The target is a helix-turn-helix transcriptional regulator from Bacillales.

Target sequence: MTTTDGEFLTLEEAAEQLGVSKSTLNTYIKQGLETVNISSQPQISKHTIELLKNPVECIRMQINFQEQYLRNQSPEERLSEINEKLSELQIKYNSSSFDEAFKDFNGDSMEDPYDYYLWRDLEEEKEEFDNRHY

Starting nanobody, numbered sequentially rather than by an antibody scheme: QVQLQESGGGLVQAGGSLRLSCAASGSTSGIRFTTWYRQAPGKQREWVATMASDGTTDYASSVEGRFTLSRDNAKNTVYLQMNSLKPEDTAVYYCNLNRRSLQYWGQGTQVTVSS

All structures here were computer models, and the effects on binding were predicted from them rather than measured.

## Variant 1: S27R/F33P/S101V

Combining S27R/F33P in CDR1 with S101V in CDR3 was expected to hurt binding. In the starting nanobody, F33 lay against target Y114, Y117, L118 and D121, while S101 hydrogen-bonded to target R78 and touched K85. Binder S27 only grazed target E67.

The variant could not be placed reliably, so its contacts were unknown. Losing a well-surrounded aromatic ring was a plausible cost, but the three substitutions could not be judged separately. The starting design remained the baseline.

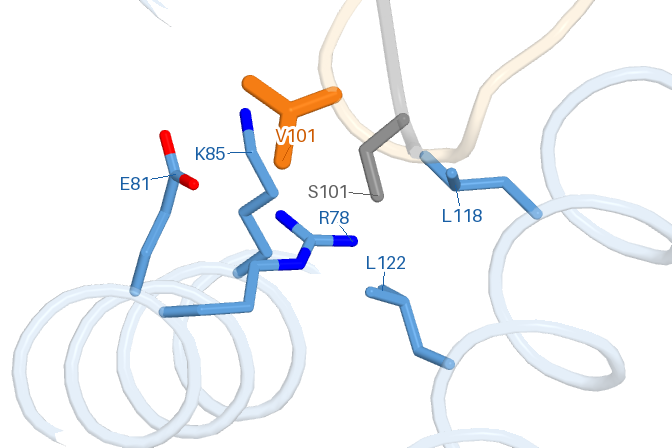
S101V laid onto the earlier pose, with the old side chain gray, the new one orange, and target R78, E81, K85, L118 and L122 blue. Throughout, dashed lines are the polar contacts of just the one model drawn; a bond that most other predictions lack is treated as absent in the text.

## Variant 2: A52T/D54N

The CDR2 pair A52T/D54N was expected to help greatly and became the baseline. Threonine kept alanine's contact with target Y117. Asparagine gave up the salt bridge from binder D54 to target R120 and only brushed target E124. Elsewhere, framework W47 gained packing against target G107 and Y117, while binder R32 gained contact with target E125 but lost its salt bridge to E124.

Removing a negative charge beside an acidic helix may have outweighed the lost pairing, or threonine may have fitted better. Neither substitution was tested alone.

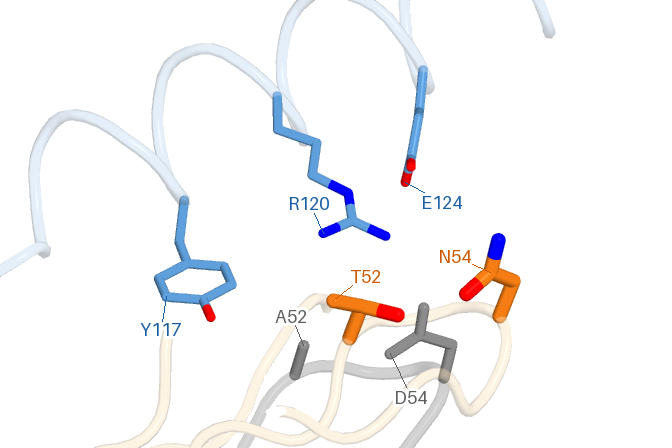
A52T/D54N with target Y117, R120 and E124.

## Variant 3: Q103I

In CDR3, Q103I was expected to hurt and was dropped. Glutamine and isoleucine both rested against target Y114, and binder S53 gained a hydrogen bond to target D121. These contacts did not explain the setback.

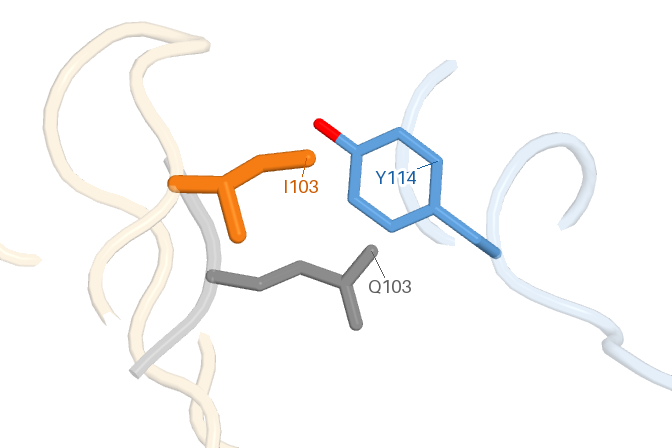
Q103I beside target Y114.

## Variant 4: S101Y

On its own, the CDR3 substitution S101Y was expected to hurt badly, leaving the baseline unchanged. Serine had hydrogen-bonded to target R78 and sat against K85, whereas the tyrosine variant gave no trustworthy binding arrangement. Tyrosine also carries a hydroxyl, but at the far end of a bulky ring, so it probably could not fit where serine did.

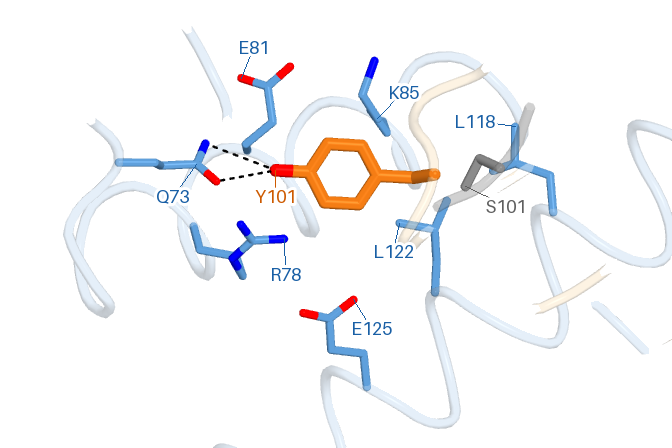
S101Y among target residues including R78, E81, K85 and L122.

## Variant 5: F33M

Making F33M in CDR1 was expected to hurt, so phenylalanine stayed. Methionine still reached target Y114, Y117 and L118 but no longer D121. Other contacts rearranged: binder R32 gained a salt bridge to target E125, for example, and binder Y104 lost its hydrogen bond to target E67. A flexible hydrophobic chain probably filled this tyrosine-lined patch less well than a flat ring.

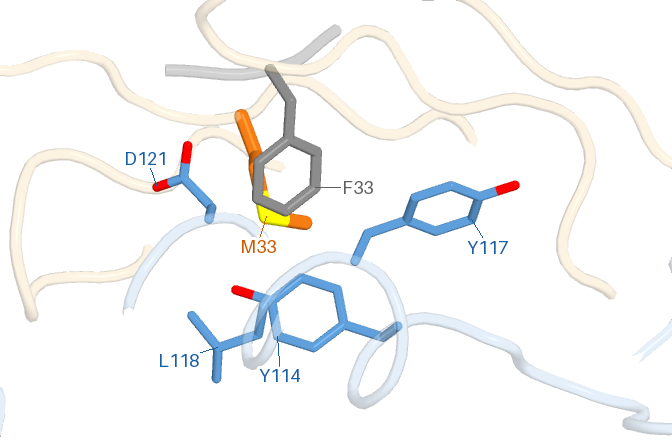
F33M with target Y114, Y117, L118 and D121.

## Variant 6: Q103R

Q103R was expected to help, and it was carried forward. Arginine preserved this CDR3 position's packing against target Y114 and added a salt bridge to D112 in the neighbouring target loop. Binder S27 and the backbone of binder Q1 also gained hydrogen bonds to target E67.

Arginine likely suited the site because its long side chain can lie along an aromatic ring while delivering positive charge to a nearby carboxylate.

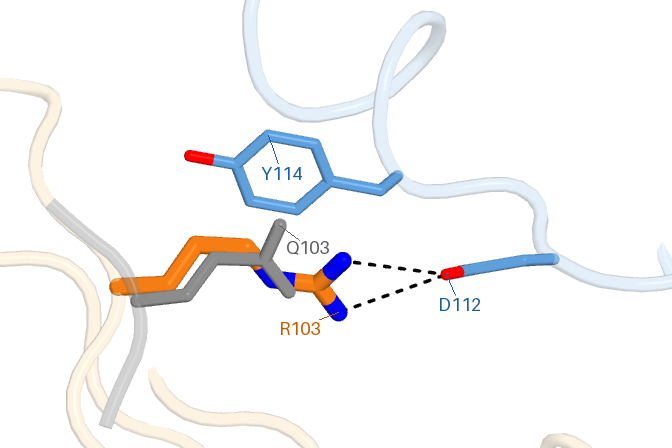
Q103R with target D112 and Y114.

## Variant 7: R32N/R103F

Together, R32N in CDR1 and R103F in CDR3 were expected to hurt severely, and both were discarded. Binder R32 had formed salt bridges with target D121 and E128 and touched E125, while binder R103 had paired with target D112. No dependable pose emerged for the variant. Removing two positive charges facing an acidic surface was the likely cause, although the share of each was unresolved.

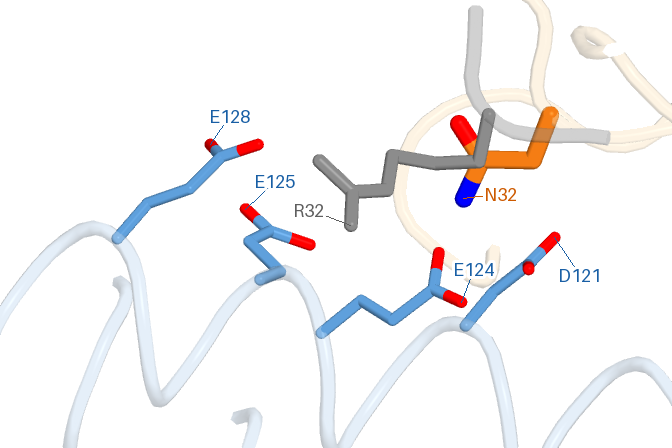
R32N with target D121, E124, E125 and E128.

## Variant 8: R99Y

The single CDR3 substitution R99Y was expected to hurt and was not kept. Arginine had made a salt bridge with target E67, whereas tyrosine merely skimmed target R71. The hydrogen bonds from binder Q1 and S27 to E67 disappeared too. This suggested that the charge pair helped hold a small polar network around the target glutamate.

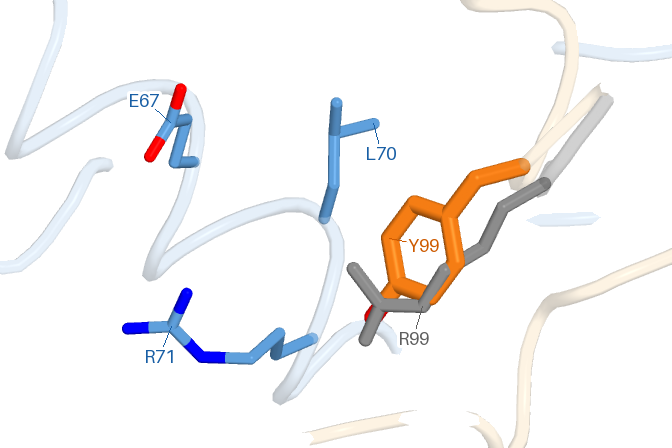
R99Y with target E67, L70 and R71.

## Variant 9: R103E

Reversing a CDR3 charge with R103E was expected to hurt, so the baseline stood. Glutamate still lay against target Y114, but the salt bridge to target D112 was gone. Since glutamine, isoleucine, arginine and glutamate all touched that tyrosine, arginine's advantage probably came from its charge.

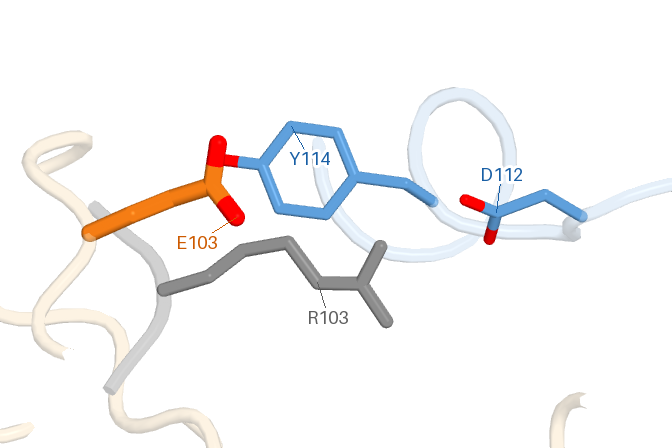
R103E with target D112 and Y114.

## Variant 10: T52L/S53Y/R100Y

T52L/S53Y in CDR2, together with R100Y in CDR3, was expected to help, and all three entered the baseline. Leucine kept threonine's contact with target Y117 and extended to R120. Binder Y53 leaned on target E128, replacing serine's hydrogen bonds to target D121 and E124. Binder Y100 retained arginine's packing against target L70 but lost its hydrogen bond to Q73.

Broader packing along the target's helical surface may have more than repaid the lost hydrogen bonds, but no single substitution could be credited.

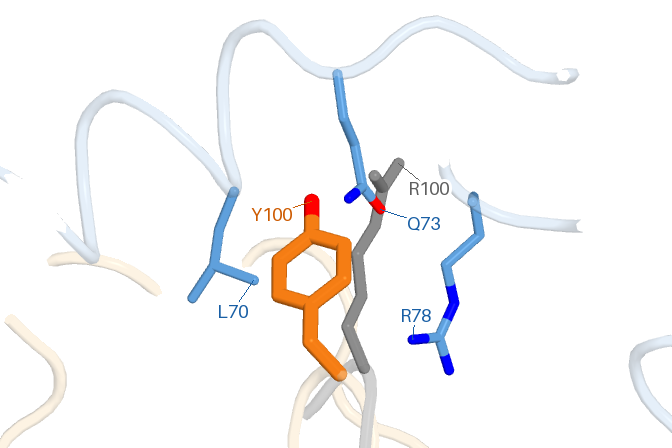
R100Y with target L70, Q73 and R78.

## Variant 11: D58V

D58V, in CDR2, was expected to hurt considerably and was rejected. The aspartate had packed against target Y117, hydrogen-bonded to it and formed a salt bridge with target R120. With valine, the complex could not be modelled with confidence. Valine can make neither polar interaction, which plausibly explained the loss: even this largely acidic surface had a place for a negative binder residue.

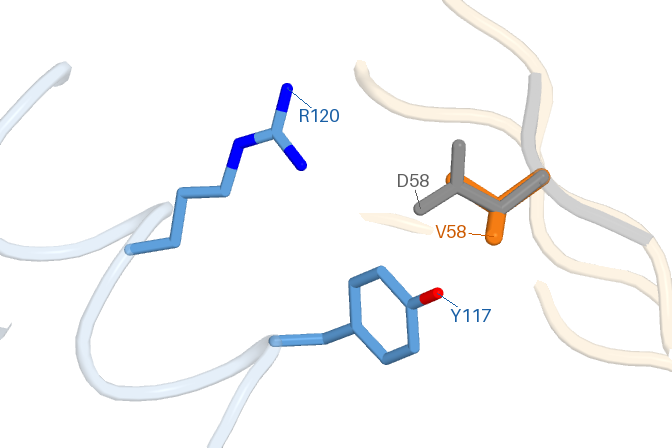
D58V laid onto the earlier pose, with target Y117 and R120.

## Variant 12: F33Y/L52N/R99Y

Spanning all three CDRs, F33Y/L52N/R99Y was expected to hurt a great deal and was set aside. Binder Y33 hydrogen-bonded to the backbone of target Y117 and still touched Y117 and D121, but lost phenylalanine's contacts with target Y114 and L118. Binder N52 traded leucine's packing for a hydrogen bond to target R120. Binder Y99 lay against target Q66 and E67 without the former salt bridge.

The nanobody also shifted on the target. The new hydrogen bonds apparently did not make up for the lost packing and charge pairing, though only R99Y had been tried alone, on an earlier baseline.

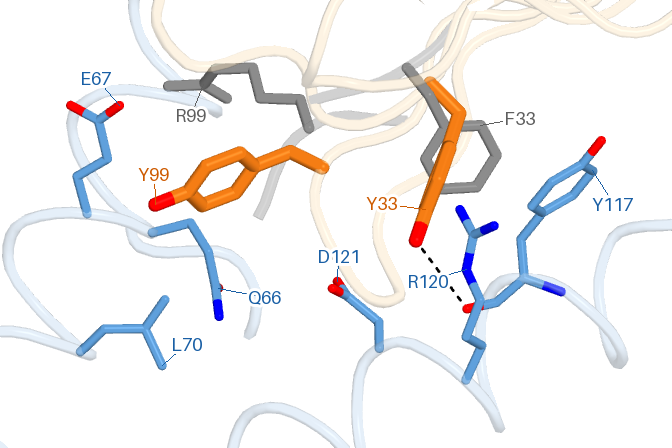
F33Y/R99Y with the old binder laid onto the new pose, showing target Q66, E67, L70, Y117, R120 and D121.

## Variant 13: F33L/L102S

Pairing F33L in CDR1 with L102S in CDR3 was expected to hurt sharply, and neither was retained. Binder F33 had been nestled against target Y114, Y117, L118 and D121, while binder L102 made only glancing contact with target Q66, L70, K85 and Y114. The variant's placement was too uncertain to interpret. Loss of the ring would fit the F33M result, but the serine may also have contributed.

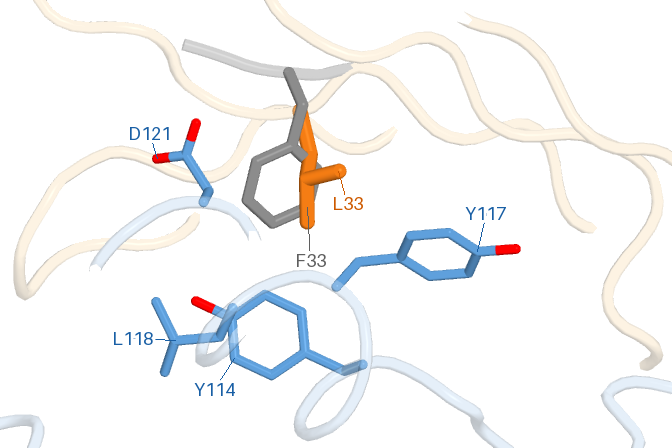
F33L laid onto the earlier pose, with target Y114, Y117, L118 and D121.

## Variant 14: L102E/R103Q

The adjacent CDR3 substitutions L102E/R103Q were expected to hurt substantially, so the baseline was kept. In place of leucine's light contacts, glutamate packed against target Q66 and formed a salt bridge with K85. Binder Q103 stayed on target Y114 but lost the pairing with D112. Farther away, binder R32 lost its salt bridge to target E125, and binder Y53 its contact with target E128.

The new charge pair seemed a poor exchange for those lost. Undoing Q103R probably accounted for part of the drop, while the effect of L102E itself remained unknown.

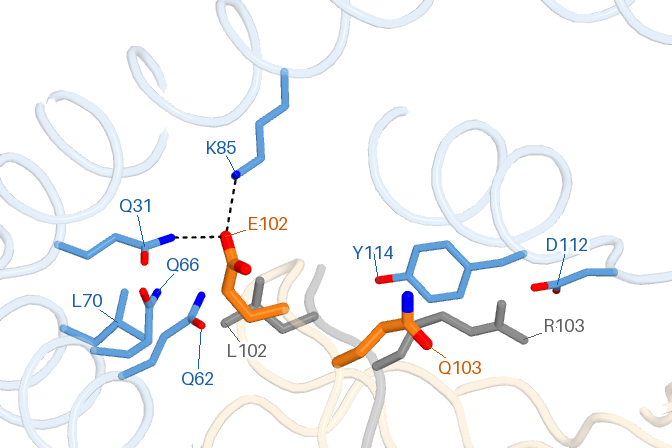
L102E/R103Q with target residues including Q66, K85, D112 and Y114.

## Variant 15: L102A

Trimming a CDR3 side chain with L102A was expected to hurt, and leucine was retained. Of leucine's faint contacts with target Q66, L70, K85 and Y114, alanine kept only the one with Y114. Binder Y100 gained contact with target R78, and binder Q1 lost contact with target I63. Leucine may have filled useful space despite its loose fit.

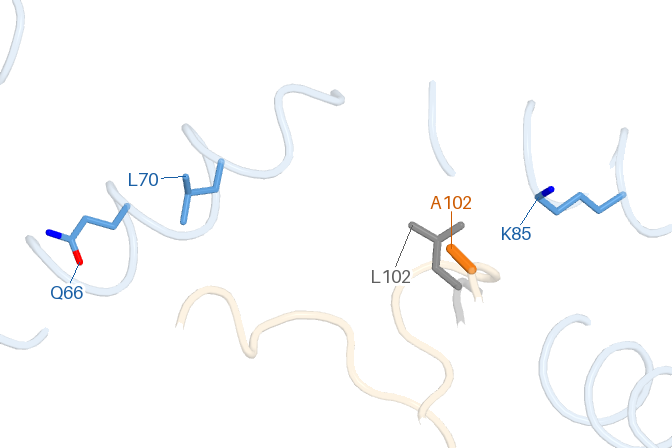
L102A with target Q66, L70 and K85.

## What the predictions favored

The best design came from variant 10 and carried A52L/S53Y/D54N/R100Y/Q103R relative to the start. Together these substitutions were expected to help binding greatly, although confidence in the modelled interface was only moderate.

Final sequence: QVQLQESGGGLVQAGGSLRLSCAASGSTSGIRFTTWYRQAPGKQREWVATMLYNGTTDYASSVEGRFTLSRDNAKNTVYLQMNSLKPEDTAVYYCNLNRYSLRYWGQGTQVTVSS

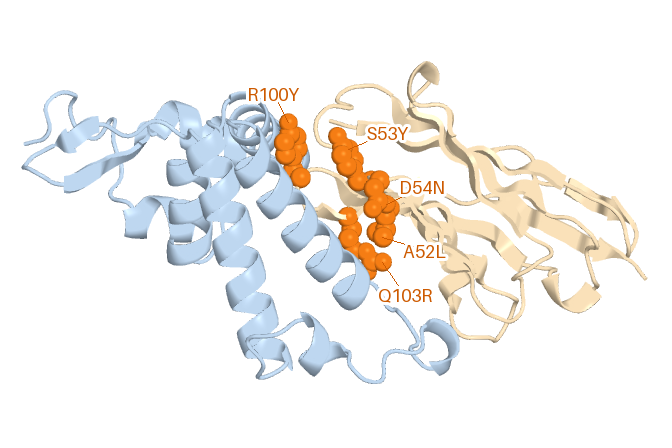
The final complex, with the target pale blue, the binder pale orange and the side chains that differ from the start as orange spheres.

The predictions favored aromatic packing surrounded by matched charges. Phenylalanine at binder position 33 covered the target's Y114/Y117/L118 patch. Binder R99 and R103 paired with target E67 and D112, respectively, and single substitutions supported both. Binder R32 engaged target D121, E125 and E128, though it was never changed alone. Binder position 58 favored aspartate, facing target Y117 and R120.

In CDR3, the models preferred a small serine at 101 and leucine over alanine at 102. Binder L52, Y53, N54 and Y100 were supported only in combinations. The predictions argued against removing the ring at 33, putting a bulky residue at 101, or trading the salt bridges at 58, 99 and 103 for side chains that cannot match the target's local charge.